# Reading a nanobody interface on a bacterial nucleotidyltransferase

Our target, a bacterial nucleotidyltransferase: MQPDQRDAALLWDMVKYSRLIGQITQDVAYAHYLKDRKLQLAVERAVEVVGEAARHVSPAFKEAHPEIPWRGIIAQRNVLAHEYGEINQDRLWMVVTERIPKLLEFLDRLELPPKPTDAET

Our starting nanobody, numbered sequentially along its chain: QVQLVESGGGLVQSGDSLRLSCTASGRSISDYFVGWYRQAPGKRRELVADISDDGYPAYADSVKGRFTISRDNTKDTVYLQMNSLKPEDTAVYYCNAIDTEDGKSYWGKGTQVTVSS

Predicted starting complex, target first:
Amino acid sequence: MQPDQRDAALLWDMVKYSRLIGQITQDVAYAHYLKDRKLQLAVERAVEVVGEAARHVSPAFKEAHPEIPWRGIIAQRNVLAHEYGEINQDRLWMVVTERIPKLLEFLDRLELPPKPTDAET
Amino acid sequence: QVQLVESGGGLVQSGDSLRLSCTASGRSISDYFVGWYRQAPGKRRELVADISDDGYPAYADSVKGRFTISRDNTKDTVYLQMNSLKPEDTAVYYCNAIDTEDGKSYWGKGTQVTVSS
Repeated sequence: MQPDQRDAALLWDMVKYSRLIGQITQDVAYAHYLKDRKLQLAVERAVEVVGEAARHVSPAFKEAHPEIPWRGIIAQRNVLAHEYGEINQDRLWMVVTERIPKLLEFLDRLELPPKPTDAET
Repeated sequence: QVQLVESGGGLVQSGDSLRLSCTASGRSISDYFVGWYRQAPGKRRELVADISDDGYPAYADSVKGRFTISRDNTKDTVYLQMNSLKPEDTAVYYCNAIDTEDGKSYWGKGTQVTVSS
């Protein structure tokens, strides 16, 4: 079953930013990540984009695909935050190394329309 | 407000298994991401496993394949099954729950796990 045009765009954004997270953290050790504030900020932003895209996917599509962990993806912003707005980097690294790759496995099983071309930018 | 109590720690030999339990009271555990942290003397506390409110587990590389996290919301309990234990797994293990609505974090008092060679 294919998503409608709006949901497809949101799903492609989820794929795009999930792959970006993998690319910018490739071959990065956890100890390095904890010391690299620029990388932490890039990952924080990319994970936020994935969660925001997931939040806007239609309820009908989410109900049709319960294998995707919609609640957990959308709630990540709240789960990652400590009091006073700091980000829990231990949990964020778990998202990067475990949850994002698993999400991509789920997304890769979807029959998506062809992704938008660069001409639309 | 939720309160968390860990149990199941103890002294075991290398290669043994233990199961830790984290039981919640005051509120249902069902709305929480729950994680297991550990801290050995002189080391920073590290997250070893967590499980989302809807049941999706994740693991640190150091424990993948040996540890399994699971939840039973009907008992308000999250488990950490630890197999093939090594001396480097020796630590105080802490349960942490994070409310998915407001991000507030709650910690247990910890349970000691000691693995002798």

The site is mostly helical. One part runs from target Pro69 to His82 and includes Arg71, while the other runs from Asn88 to Phe106 and includes Arg91 and Arg99. The nanobody meets it with all three CDR loops and some framework.

Structures and outcomes alike are computed, not measured, and we judge each edit by how the predicted interface rates. Every candidate is built on the best design so far, which we call the parent.

## CDR2 and its neighbours

We begin with p.Ser52Asp/p.Pro57Ala, at two CDR2 residues that only graze target Arg99. The result is a predicted loss. Neither replacement makes a firm contact, and although binder Asp54 gains a salt bridge to target Arg71, binder Arg44 loses its bridge to target Asp90. Altered loop shape is one possible cause.

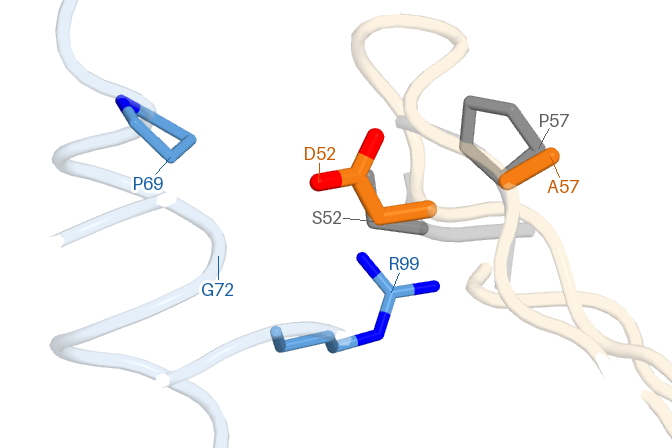
Binder p.Ser52Asp/p.Pro57Ala near target Pro69, Gly72 and Arg99, with old side chains gray, new ones orange and target residues blue. Only one of the repeated predictions is pictured each time, with dashes for its possible hydrogen bonds; the text goes by what most predictions agree on, which may be fewer bonds.

In p.Asp54Leu/p.Asn96Trp, the aspartate rests against target Arg71, and the CDR3 asparagine hydrogen-bonds to target Arg91. This candidate is far inferior by the score, and no reliable binding arrangement emerges. Putting hydrophobic bulk beside two arginines plausibly costs polar interactions, but we cannot separate the edits.

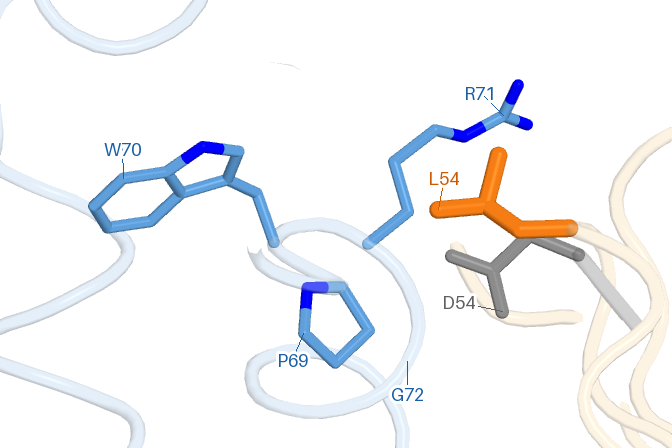
Binder p.Asp54Leu with target Pro69, Trp70, Arg71 and Gly72.

Now consider p.Phe33Tyr in CDR1, where the ring lies against target Gly72. The prediction hardly moves. Tyrosine hydrogen-bonds to the Gly72 backbone and also reaches target Val79, but the new bond may merely repay the cost of taking a hydroxyl out of water. We keep phenylalanine.

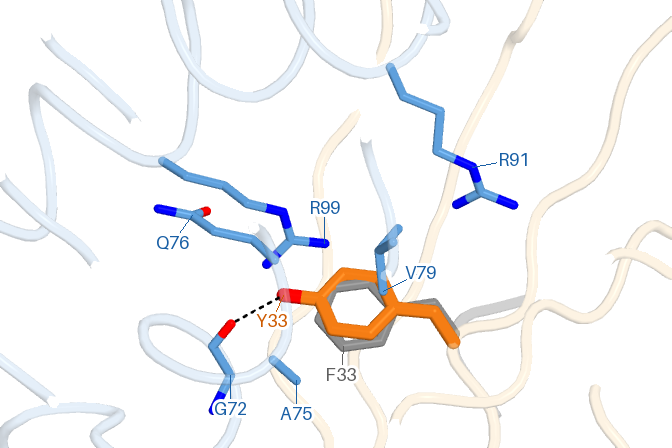
Binder p.Phe33Tyr with target Gly72, Ala75, Gln76 and Val79.

With p.Tyr56His/p.Ala58Ser we return to CDR2. The tyrosine touches target Pro69 and bonds through its backbone to target Arg99, while the alanine nestles against target Met94, Glu98 and Arg99. The pair is expected to hurt. Histidine keeps the tyrosine's contacts, and serine trades packing on Arg99 for a hydrogen bond. That snug spot may prefer a nonpolar methyl group, though either edit could be responsible.

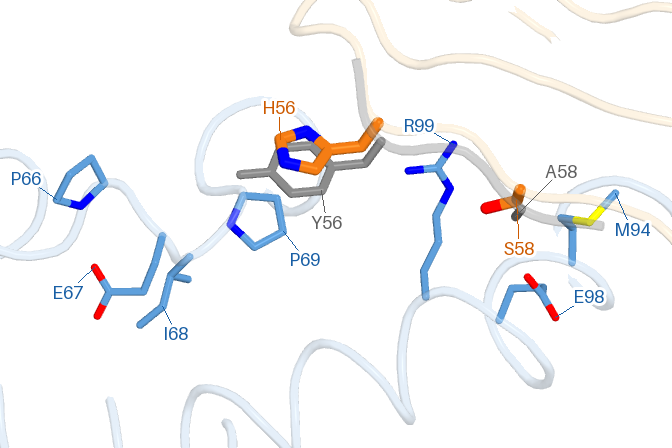
Binder p.Tyr56His/p.Ala58Ser with target Pro69, Met94, Glu98 and Arg99.

## Facing target Arg99 and Lys102

The edit p.Tyr56Asp replaces that same ring, the one on target Pro69, by itself. We get a predicted gain, and this becomes the parent. Aspartate preserves the earlier contacts and adds salt bridges to target Arg99 and Lys102, so charge complementarity is the likely reason. A close approach between like charges, binder Asp61 and target Glu98, also disappears.

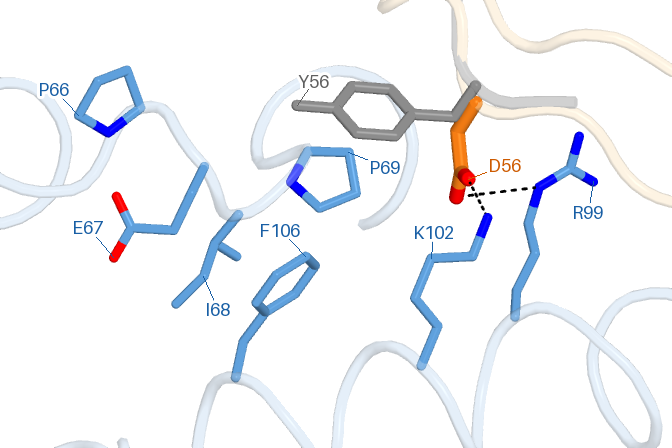
Binder p.Tyr56Asp with target Pro69, Arg99 and Lys102.

Next comes p.Asp53Lys/p.Ala58Arg. In the parent, Asp53 forms a salt bridge with target Arg71 and bonds to the target Gly72 backbone, and Ala58 still sits against target Met94, Glu98 and Arg99. The predicted loss is large, leaving no trustworthy model of the complex. Both edits bring positive charge toward arginines, and Arg58 probably also crowds a space that suits alanine.

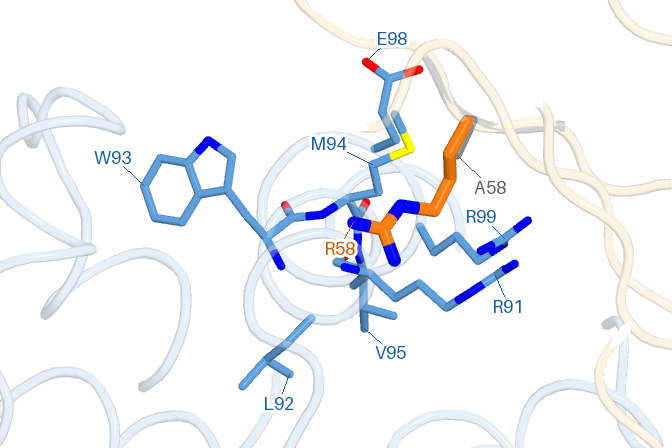
Binder p.Ala58Arg, laid onto the parent's pose, with target Met94, Glu98 and Arg99.

What about p.Pro57Thr, at a proline that just brushes target Arg99 and Lys102? By the score, it is inferior. Threonine gains a backbone hydrogen bond to Lys102, while binder Asp54 comes away from target Pro69. Proline restricts backbone motion, so its value may lie in shaping CDR2.

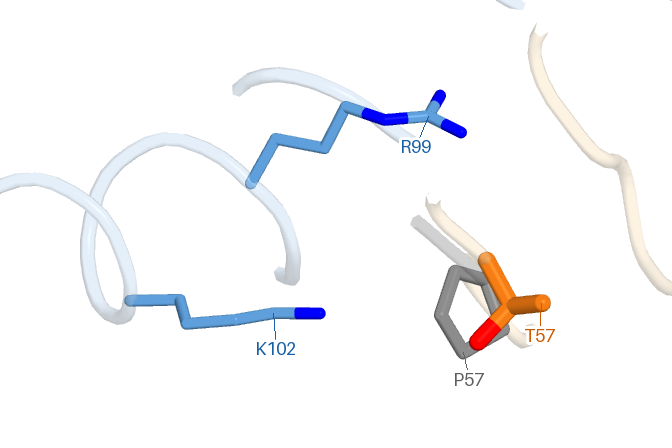
Binder p.Pro57Thr with target Arg99 and Lys102.

In p.Tyr59Leu/p.Ile98Thr, the tyrosine's backbone bonds to target Glu98, and the CDR3 isoleucine lies against target Val79 and Arg91. The outcome is essentially a tie, so the parent stays. Leu59 loses the backbone bond, whereas Thr98 keeps its packing and hydrogen-bonds to Arg91. Binder Phe33 gains contacts, but other CDR3 bonds to target Arg91 and Asn78 vanish, so the changes may cancel.

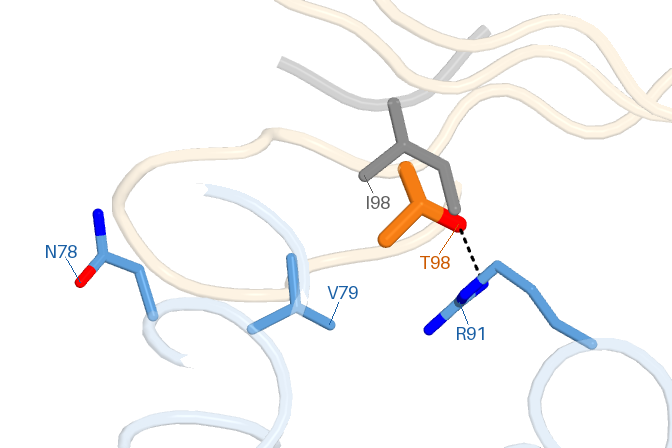
Binder p.Ile98Thr with target Asn78, Val79 and Arg91.

Now take p.Asp56Trp/p.Asp99Asn. Binder Asp56 holds the salt bridges to target Arg99 and Lys102, while binder Asp99 has no lasting target contact. This candidate is superior by the score, and both edits carry forward. Tryptophan keeps the backbone bond and spreads across target Pro69, Ile73, Arg99, Lys102 and Phe106. Binder Asn99 remains out of contact, and binder Ser30 gains a backbone bond to target Arg71.

Arginine and lysine have long hydrocarbon stems, so a charged patch can also accommodate a broad ring. That packing plausibly outweighs the lost bridges, although the asparagine may contribute indirectly.

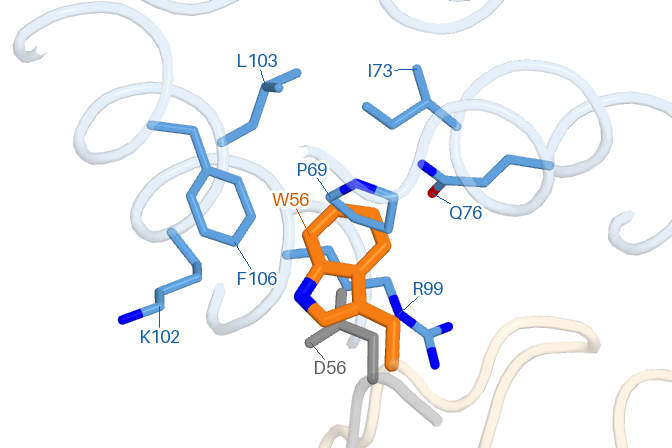
Binder p.Asp56Trp with target Pro69, Ile73, Arg99, Lys102 and Phe106.

## CDR3 and the middle of the interface

The edit p.Asp102Thr changes a CDR3 residue with no persistent partner on the target. It is predicted to be neutral. Threonine finds no partner either, which probably explains the indifference, and we retain aspartate.

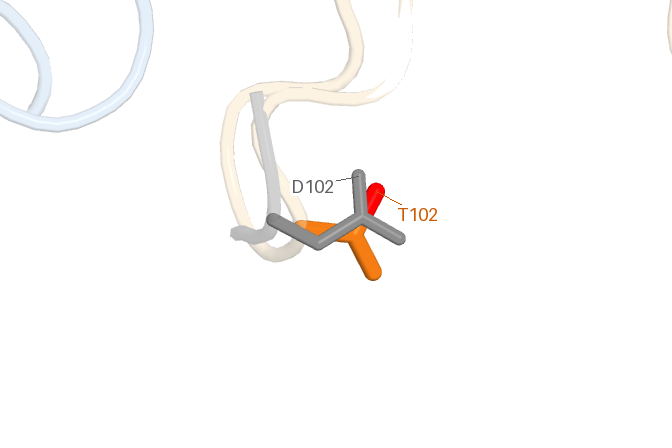
Binder p.Asp102Thr, with no target residue close enough to draw.

For p.Phe33Gln/p.Pro57Gly, the parent's ring covers target Gly72, Ala75 and Val79, and its proline skims target Arg99. Together these edits are expected to hurt. Glutamine hydrogen-bonds to target Gln76 but keeps only Val79 of the old contacts, and binder Ser30 and Asp31 let go of target Arg71. Reduced packing and a looser CDR2 could both matter.

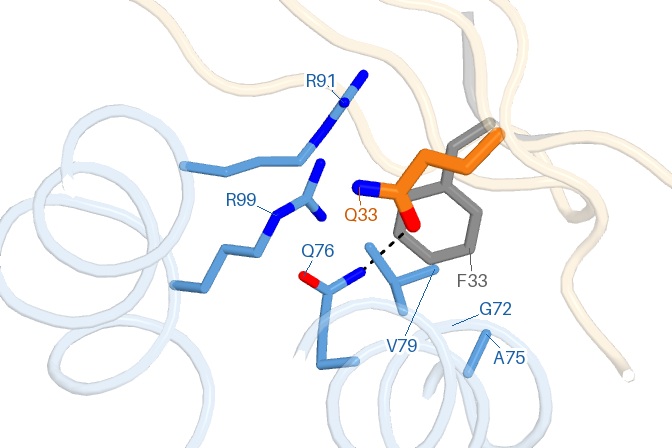
Binder p.Phe33Gln with target Gly72, Ala75, Gln76 and Val79.

Then we have p.Asp50Lys/p.Ile51Glu. Asp50 forms salt bridges with both target Arg91 and Arg99, whereas Ile51 scarcely reaches Arg99. A large predicted loss follows, and the nanobody cannot be placed with confidence. Reversing the charge between two arginines is the obvious suspect, though it comes with a second edit.

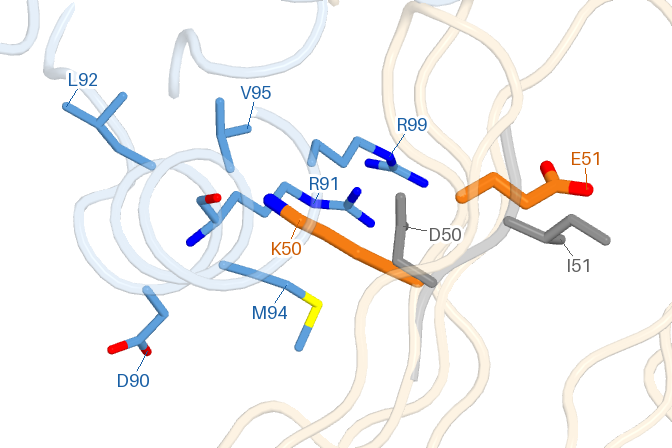
Binder p.Asp50Lys/p.Ile51Glu, laid onto the parent's pose, with target Arg91, Met94 and Arg99.

Within CDR3, p.Ile98Leu/p.Thr100Tyr replaces the isoleucine on target Val79 and Arg91, and a threonine that touches target Ala75 and bonds through its backbone to target Asn78. The score puts this far below the parent. Leucine all but loses contact, tyrosine loses the Asn78 bond, and binder Ser30 and Asp54 lose bonds to target Arg71. Both old residues branch right beside the backbone, a shape that may help seat this loop.

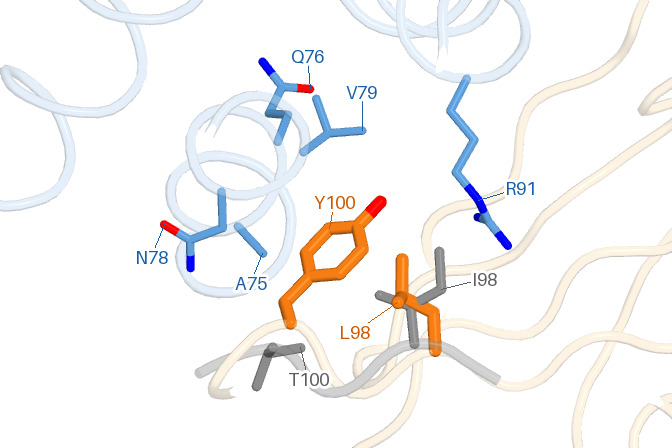
Binder p.Ile98Leu/p.Thr100Tyr with target Ala75, Asn78, Val79 and Arg91.

In p.Ile51Glu/p.Gly103Tyr, both original residues are marginal contacts, the isoleucine near target Arg99 and the glycine near target Asn78 and Ala81. This is a predicted loss. Tyrosine lies against target Asn78, Val79 and His82, but binder Ser30 and Thr100 lose backbone bonds to the target. Glu51 still hardly touches anything across the interface. Position 51 usually faces a nanobody's core, where a charge could be costly.

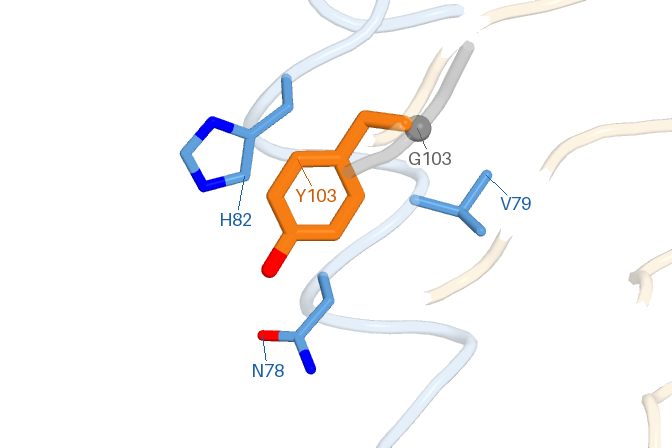
Binder p.Gly103Tyr with target Asn78, Val79 and His82.

## Around target Arg71 and Val79

Consider p.Asp53Tyr/p.Ile98Pro, which replaces a salt-bridge partner of target Arg71 and the isoleucine on target Val79 and Arg91. The candidate comes out inferior by the score. Tyrosine contacts target Arg71, Ala75 and Val79, and proline keeps the isoleucine's partners. However, the bridge is gone, and binder Ser30 and Asp31 also release Arg71. The bulky ring may displace CDR1, or proline may strain CDR3.

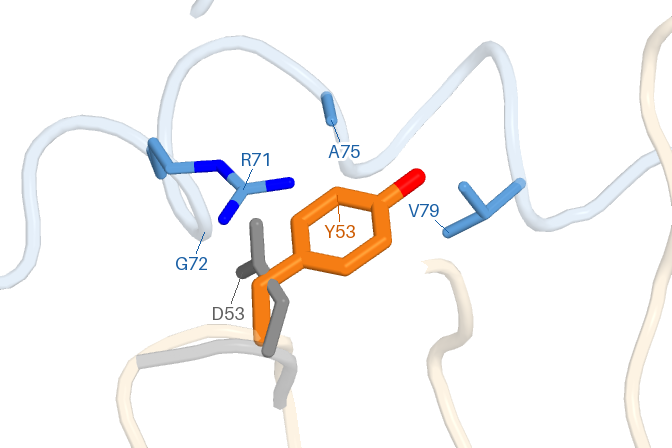
Binder p.Asp53Tyr with target Arg71, Ala75 and Val79.

In p.Gly35Asp/p.Asp54Glu, the glycine lies at the edge of contact with target Arg91. The aspartate touches target Pro69 and Arg71 and hydrogen-bonds to the backbone of target Arg71 and Gly72. The edits are expected to hurt badly. Yet Asp35 forms a salt bridge with Arg91, and Glu54 retains the old contacts. Binder Ser30, Asp31 and Asp53 lose interactions with Arg71, which hints that the added bulk shifts the loops, but the contacts do not fully explain so large a drop.

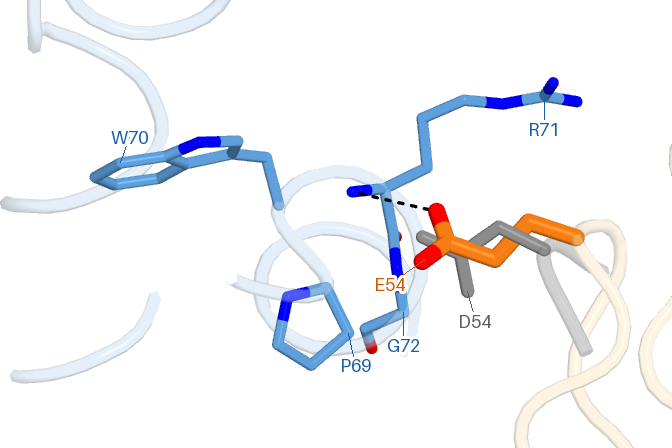
Binder p.Asp54Glu with target Pro69, Trp70, Arg71 and Gly72.

With p.Asp53Pro/p.Ile98Val, we again replace the aspartate paired with target Arg71 and the isoleucine against target Val79 and Arg91. Here we see a predicted gain, and both edits are kept. Proline gives up the bridge and rests on Arg71 and target Ala75, while valine touches only Val79. Binder Glu101 gains a backbone bond to target His82 as binder Thr100 loses its bond to target Asn78. Proline may stiffen the CDR2 turn, and valine preserves branching with less bulk, but neither can take sole credit.

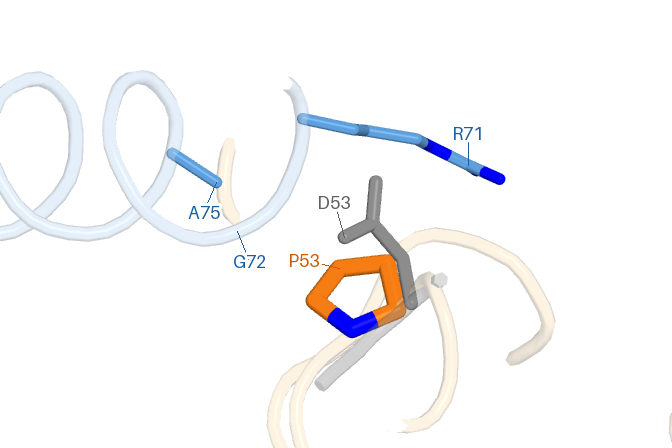
Binder p.Asp53Pro with target Arg71, Gly72 and Ala75.

## The interface as a whole

That candidate is the best overall, carrying p.Asp53Pro/p.Tyr56Trp/p.Ile98Val/p.Asp99Asn relative to the start. It is far superior to the starting design by the score, and its interface is predicted with confidence.

Its sequence: QVQLVESGGGLVQSGDSLRLSCTASGRSISDYFVGWYRQAPGKRRELVADISPDGWPAYADSVKGRFTISRDNTKDTVYLQMNSLKPEDTAVYYCNAVNTEDGKSYWGKGTQVTVSS

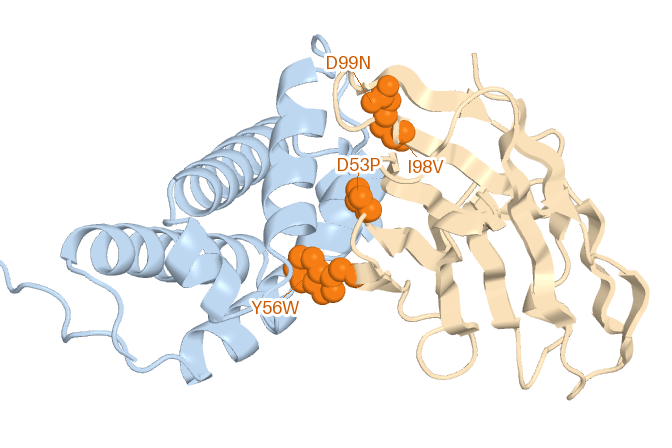
The final complex, with the target pale blue, the binder pale orange and side chains that differ from the start as orange spheres.

So what does this target want? The predictions favor acidic and polar partners for its arginines: binder Asp50 between target Arg91 and Arg99, binder Asn96 at Arg91, and binder Ser30, Asp31 and Asp54 around target Arg71. At binder position 56, aspartate improves on tyrosine, and the best design has tryptophan against target Pro69, Ile73 and Arg99.

Elsewhere on the binder, they favor an aromatic ring at 33, a small alanine at 58, proline at 57, and compact branched residues at 98 and 100 over target Val79. Proline at 53 succeeds alongside valine at 98. The framework completes the interface, with binder Tyr37 on target Asn88, binder Leu47 on target Met94 and binder Lys64 on target Glu98.

The predictions disfavor replacing Pro57. On the weaker evidence of paired edits, they also argue against positive charge facing the arginines, charge at binder position 51, and extra bulk at 35, 54, 96 or 100. A new hydrogen bond or salt bridge does not by itself bring a predicted gain, particularly when existing contacts with target Arg71 are lost along the way.